# Fitting a nanobody to a phage terminase subunit

How can a binder cover greasy side chains while accommodating the charged ones beside them? That is the problem posed by a largely helical site on the P27 family phage terminase small subunit from Turicibacter, where aliphatic and aromatic residues mix with acidic and basic ones.

Target sequence: MEDKLRGRHDKAHHAREELPDEVKNLYEAIAWHLEGAGILSNLDIDLIEMTAYSIYRMRQAREALDKEGLLIKDGEKFVKNPATNIEKDYQKMFWQGCAQLGLSPVSRAKLSK

Starting nanobody (VHH): EVQLVESGGGLVQPGRSLTLSCAASGFLFSNSNVGWYRQAPGKQRELVAAILGGRTIYADSVKGRFTISRDNAKNSIYLQMNSLRPEDTALYYCAALDSDILQLYWGQGTQVTVSS

Predicted structure:
């Protein structure tokens, strides 16, 4: 009689094997945090995965911006680096995922670093 | 630098017991979610047992046979494995979550082999 109010959560601890290693580590960190807070559910596997991927992609975009700058050359003029939109879009998905999962603002800030 | 070091693996006969230990340096287990994973050859890594938020969880395949425990004074966690079966053969990893930075740390693993 385990956690009937929360439902089953035994499978949600494991990241899918085909994910990139960094995403698997992020998935499992998020899942362990949710279990520690008593809210992990097998119904959230895809949402946890999306949240982990969102921060991974946001970090990739941020890294590109750090290397290339906010503006890039397009012919004779400078335009906004497309990675700015990519970072913003994935940051928004990350926030949405965190909200749906019930992650605290402090945990969310640590993950976005 | 955070390090997790497992010990206690070995070769044992079916039905026997082993105790695995994991000691941490570089942070304190007392504030952390901690656990044991295992990976058999050709299979995916699976959670075996964990202490998460003061609760313990076990994989169905080990319930009633394995017990996870924590000794905060020694900054260590243990896995008592009783009634060992050949299907328990795997590389066993200690894992810990630093909840302040949401970083999951892994040890290098200790081999448990159960065969007659």
């Amino acid at each position: 009689m385990e956690d009937k109010l929360r439902g089953r959560h035994d499978k949600a601890h494991h990241a899918r094997e085909e994910l990139p290693d960094e995403v698997k580590n992020l998935y499992e960190a998020i899942a362990w945090h949710l279990e520690g807070a008593g809210i992990l559910s097998n119904l959230d596997i895809d949402l946890i995965e999306m949240t982990a991927y969102s921060i991974y992609r946001m970090r990739q975009a941020r890294e590109a911006l750090d290397k290339e700058g906010l503006l890039i050359k397009d012919g004779e003029k400078f335009v906004k680096n497309p990675a700015t939109n990519i970072e913003k879009d994935y940051q928004k998905m990350f926030w949405q995922g965190c909200a749906q999962l019930g992650l605290s603002p402090v945990s969310r800030a640590k993950l976005s670093k | 630098e955070v390090q997790l070091v497992e010990s206690g693996g070995g070769l044992v006969q079916p039905g026997r017991s082993l105790t695995l230990s994991c000691a941490a340096s570089g942070f304190l287990f007392s504030n952390s979610n901690v656990g044991w994973y295992r990976q058999a050859p050709g299979k995916q890594r699976e959670l075996v047992a964990a202490i998460l938020g003061g609760r313990t969880i076990y994989a169905d395949s080990v319930k009633g046979r394995f017990t996870i425990s924590r000794d905060n004074a020694k900054n260590s966690i243990y896995l008592q494995m009783n009634s060992l079966r050949p299907e328990d053969t795997a590389l066993y990893y200690c894992a810990a979550l630093d909840s302040d930075i949401l970083q999951l740390y892994w040890g290098q693993g200790t081999q448990v082999t159960v065969s007659s």

All structures and binding effects here are computed predictions, not measurements. Residues are numbered sequentially along each chain, without an antibody numbering scheme. Each variant is made from and compared with the incumbent, the best design so far.

## 1. L52R

Problem: What happens when L52R puts a positive charge in the binder's CDR2?

Solution: The variant is a poorer predicted binder, so L52 stays. Neither it nor the starting design can be placed reliably on the target, leaving no contacts to explain the difference.

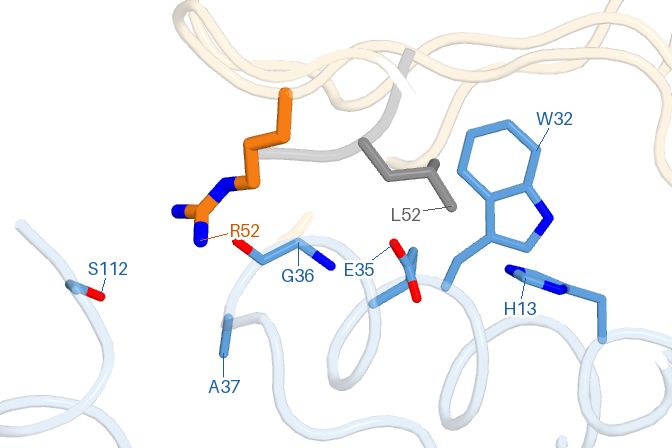
L52R, with the old side chain in gray, the new one in orange, and target residues including H13, W32 and E35 in blue. In every panel, a dashed line is a polar contact in that particular model; a bond that most other predictions lack is treated as absent in the text.

## 2. L97D

Problem: L97D trades a CDR3 leucine for a short, acidic aspartate. How does computed binding respond?

Solution: Computed binding goes up, and L97D is carried forward. The previously uncertain complex now has a credible arrangement, with binder D97 against target W32. A smaller, polar residue may fit better beside that ring, though there are no trustworthy leucine contacts for comparison.

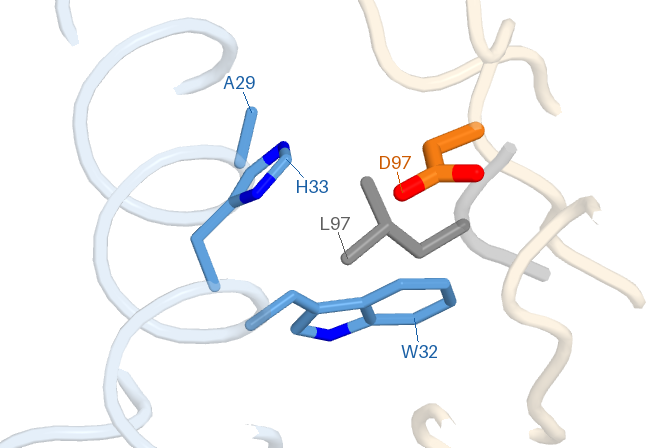
L97D with target A29, W32 and H33.

## 3. L102V

Problem: What does shortening a hydrophobic CDR3 side chain through L102V do?

Solution: It is predicted to destabilize the complex, and leucine is kept. Binder L102 rests against target L26, A29, I30 and L111. Valine retains L26 and L111 and adds a backbone hydrogen bond to target R59, while binder L47 loses its backbone hydrogen bond to target H14. Valine probably reaches too little of this nonpolar patch.

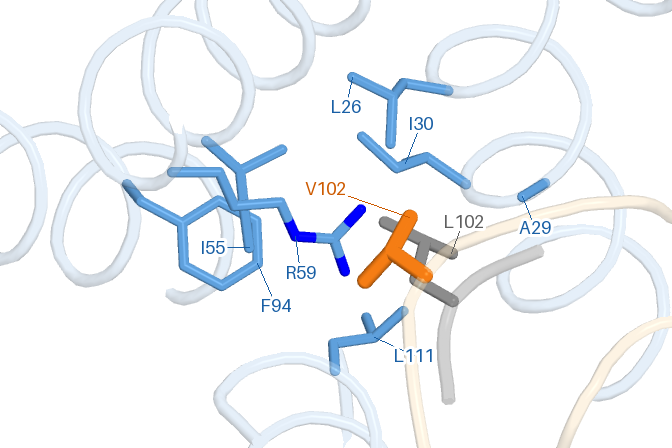
L102V with target residues including L26, A29, I30, R59 and L111.

## 4. R55W

Problem: R55W exchanges a charged CDR2 residue for a broad aromatic one. How does the variant fare?

Solution: It is a far poorer predicted binder and is discarded. Binder R55 forms a salt bridge with target E35, hydrogen bonds to its backbone and lies against target G36 and G38, despite the nearby positive charge of target R6. With tryptophan, the binder's placement becomes uncertain, suggesting that arginine's polar interactions help anchor it.

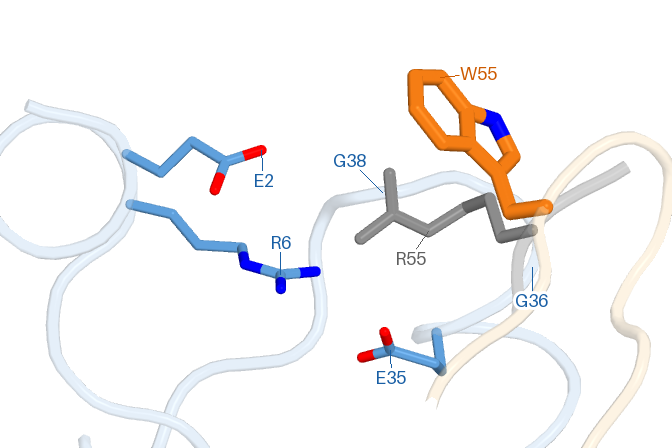
R55W with target E2, R6, E35, G36 and G38.

## 5. V34W

Problem: What follows when V34W adds bulk to CDR1?

Solution: Computed binding goes down, so V34 remains. Both side chains only graze target W32. Elsewhere, binder I57 gains contact with target H13 and binder R55 loses contact with target G36. The larger ring may shift the neighboring loop without adding useful packing of its own.

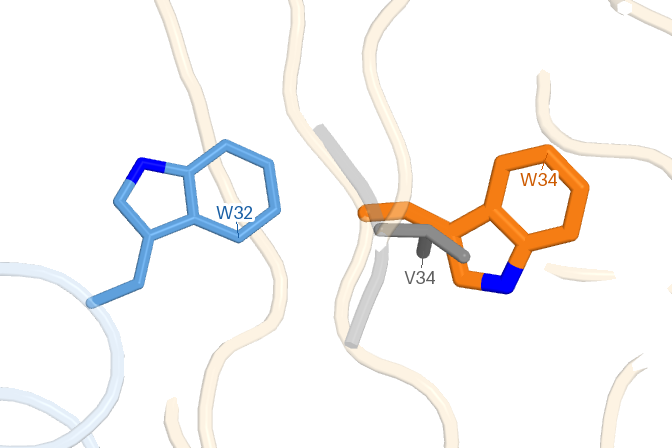
V34W with target W32.

## 6. L102F

Problem: L102F makes this CDR3 position larger and aromatic. Which residue do the predictions prefer?

Solution: They prefer leucine, which stays, as the variant is a poorer predicted binder. Phenylalanine keeps target A29 and L111 but exchanges target L26 and I30 for H33, S107 and K110. The rigid ring seems to fit the nonpolar patch less well, settling among more polar neighbors.

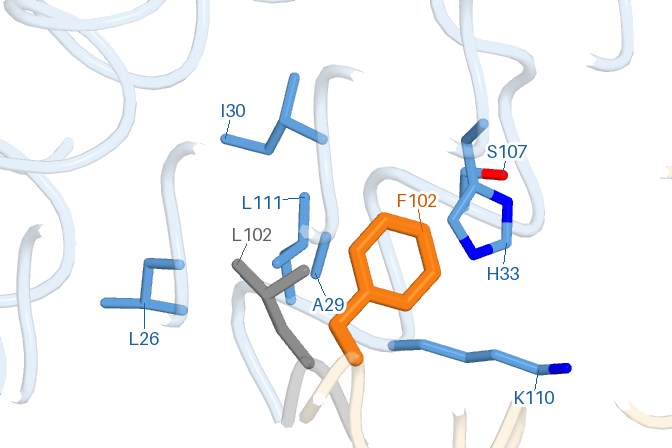
L102F with target residues including L26, I30, H33 and K110.

## 7. N33M

Problem: N33M replaces a CDR1 amide with a longer, flexible, nonpolar side chain. What is the effect?

Solution: Computed binding is about the same, and the incumbent keeps N33. Both residues touch target W32. Methionine also reaches target H33, to which binder D97 now hydrogen bonds. These additions bring no clear benefit, and the contacts alone do not say why.

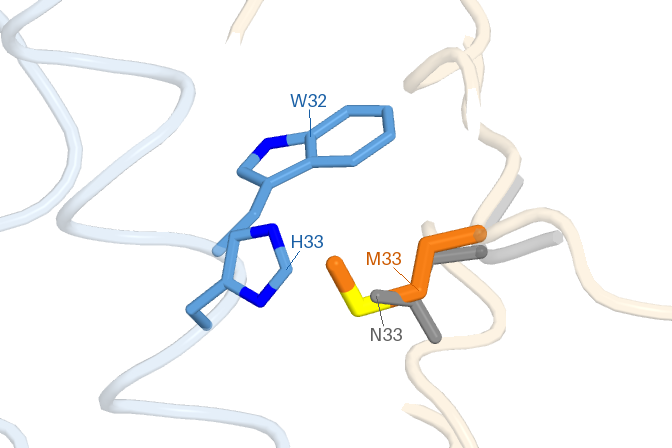
N33M with target W32 and H33.

## 8. I101R

Problem: How does the complex respond when I101R turns a hydrophobic CDR3 residue into a basic one?

Solution: The substitution is predicted to stabilize the complex and joins L97D in the incumbent. Binder I101 only brushes target K110, while R101 sits near target R59, a pairing of like charges that cannot explain the gain. However, binder R55 acquires a salt bridge with target D3, so the benefit may be indirect.

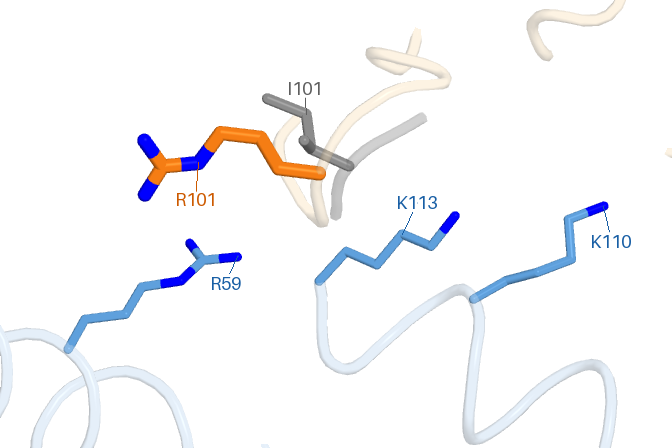
I101R with target R59, K110 and K113.

## 9. S99K

Problem: S99K adds another positive charge to CDR3. What becomes of computed binding?

Solution: It holds roughly level, and S99 is retained. Neither serine nor lysine touches the target consistently, which may explain the tolerance. The salt bridge between binder R55 and target D3 disappears at no evident cost, casting doubt on it as the reason for the previous gain.

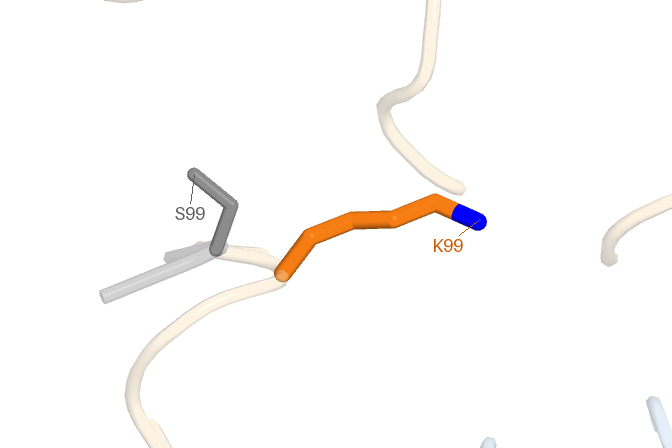
S99K, with no target residue near enough to draw.

## 10. L104T

Problem: What results when L104T places a smaller, hydroxyl-bearing side chain in CDR3?

Solution: Computed binding falls sharply, so the incumbent stands. Binder L104 nestles against target E28, A29 and W32, and its backbone hydrogen bonds to target N25. The variant has no dependable binding geometry. Threonine is probably too short and polar to reproduce leucine's fit along this helix.

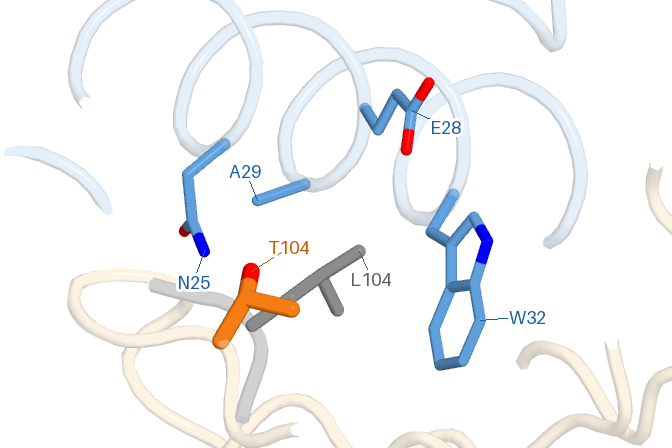
L104T, overlaid on the earlier design's pose, with target N25, E28, A29 and W32.

## 11. L52V

Problem: L52V keeps this CDR2 position hydrophobic but removes a carbon. How does it compare?

Solution: The variant is a much poorer predicted binder and is set aside. In the incumbent, L52 lies against target W32 and E35, whereas with valine the binder's position is unresolved. Valine is shorter and branches closer to the backbone, so it may be unable to span those residues.

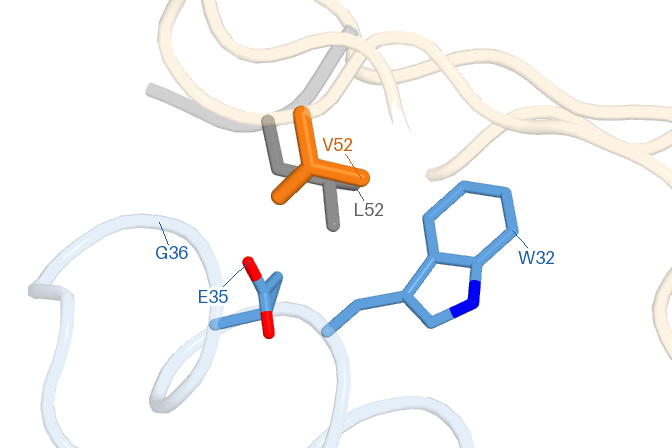
L52V with target W32, E35 and G36.

## 12. L52K

Problem: L52K gives the same position a long chain with a positive tip. What is the outcome?

Solution: Lysine is predicted to destabilize the complex severely, and L52 again stays. Pairing with target E35 might seem plausible, but no convincing arrangement emerges. Together with the arginine and valine variants, this suggests that the surface at target W32 and E35 needs both leucine's reach and its nonpolar character.

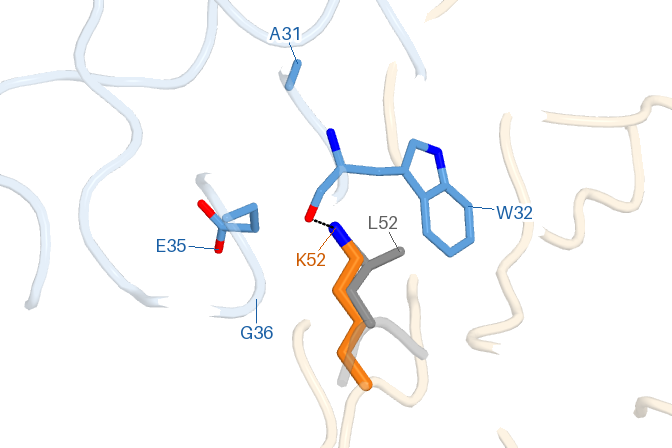
L52K with target A31, W32, E35 and G36.

## 13. I57K

Problem: What does lysine do farther along CDR2, in I57K?

Solution: Computed binding declines, leaving I57 in place. Isoleucine contacts target E35. Lysine keeps that contact, reaches target H13 and hydrogen bonds to target H9. Meanwhile, binder R55 moves away from target R6 but loses both its salt bridge with target E35 and its hydrogen bond to that residue's backbone. Those losses probably outweigh the gains.

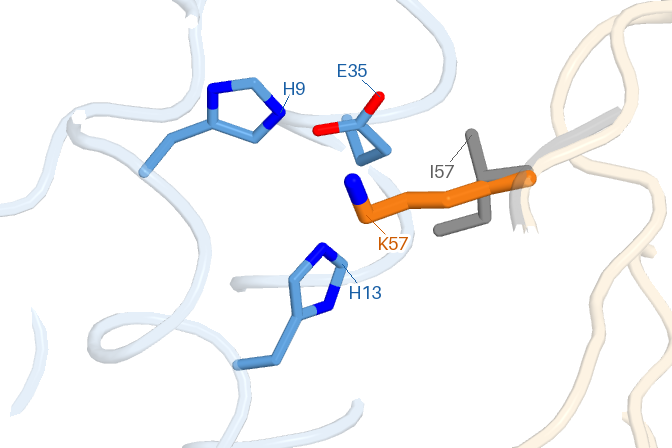
I57K with target H9, H13 and E35.

## 14. L104W

Problem: L104W supplies a larger hydrophobic surface in CDR3. How does the design respond?

Solution: It becomes a far poorer predicted binder, so leucine is retained. Binder L104 fits against target E28, A29 and W32, but the tryptophan variant cannot be positioned with any certainty. Crowding is a likely cause. Since threonine also fares badly, this position appears selective for size and shape.

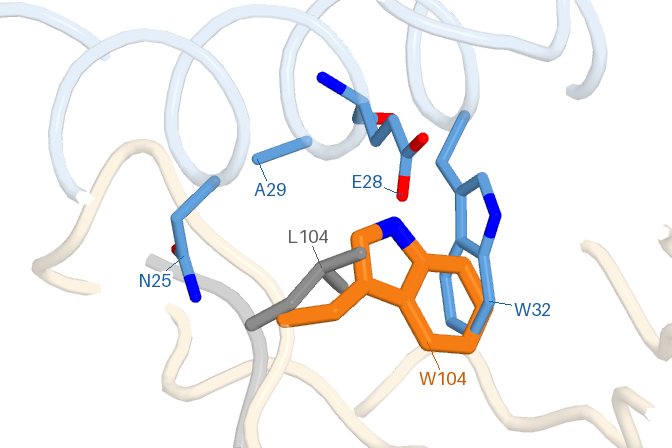
L104W, superimposed on the earlier design's pose, with target N25, E28, A29 and W32.

## 15. L102F

Problem: L102F returns, now next to binder R101. What does it do in this setting?

Solution: Computed binding again goes down, and the substitution is dropped. In this incumbent, L102 contacts target L26, A29, I30, I55 and F94, with a backbone hydrogen bond to target R59. Phenylalanine lacks that bond and meets target A29, H33, K110 and L111. The repeated result supports a shape mismatch with the nonpolar patch.

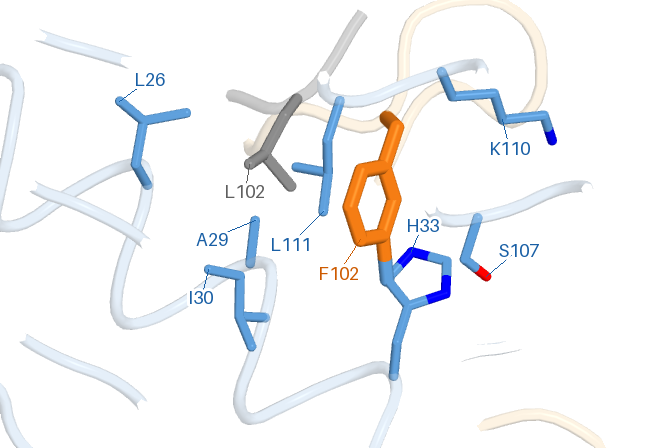
L102F with target L26, A29, I30, H33, S107, K110 and L111.

## 16. Q103W

Problem: Q103W replaces a polar CDR3 amide with an indole ring. How does this variant compare?

Solution: It is a far better predicted binder and becomes the incumbent. Glutamine only skims target N25 and A29, whereas tryptophan lies against target E22, N25 and L26. Binder R55 loses contact with target G38, but the broad ring plausibly more than compensates by covering an underused stretch of helix.

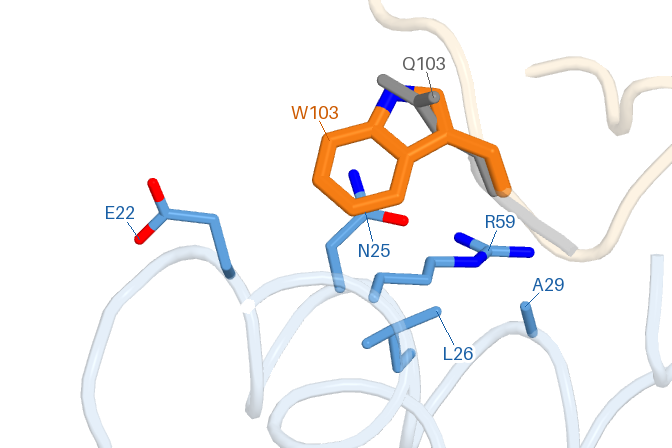
Q103W with target E22, N25, L26, A29 and R59.

## What the target wants from a binder

The best design overall carries L97D, I101R and Q103W. It is a far better predicted binder than the starting nanobody, and its interface is modeled with confidence.

Final sequence: EVQLVESGGGLVQPGRSLTLSCAASGFLFSNSNVGWYRQAPGKQRELVAAILGGRTIYADSVKGRFTISRDNAKNSIYLQMNSLRPEDTALYYCAADDSDRLWLYWGQGTQVTVSS

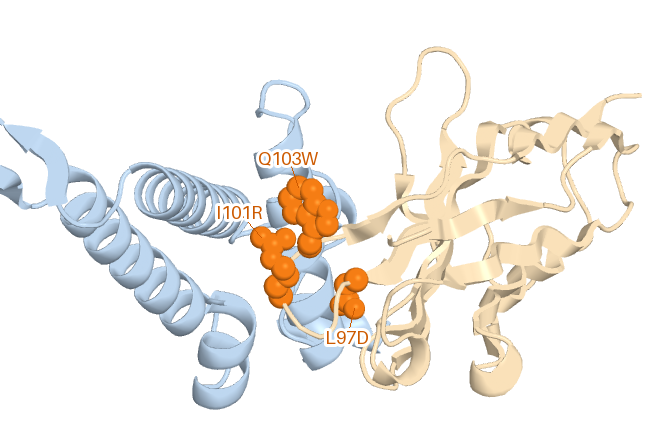
The final complex, with the target in pale blue, the binder in pale orange and side chains that differ from the start as orange spheres.

The predictions favor a binder that surrounds target W32 and covers the neighboring helical surface. Binder N33, Y37, L52, A95, D97 and L104 all meet W32, and framework Y37 also hydrogen bonds to it. Framework Q44 and L47 extend the interface to target E17, H13 and H14, although no variant tests these framework residues.

In CDR3, the predictions favor aspartate over leucine at 97, arginine over isoleucine at 101 for reasons that remain unclear, and a hydrophobic run of L102, W103 and L104. In CDR2, they favor leucine at 52, arginine at 55 to pair with target E35, and isoleucine at 57, where lysine appears to disturb that pairing.

They disfavor shortening or adding positive charge at binder position 52, tryptophan at 34 or 55, and the smaller or aromatic replacements tried at 102 and 104. N33M and S99K offer no clear gain. Among the positions tested, aromatic bulk improves computed binding only at 103, where it turns a glancing contact into broad packing against the target helix.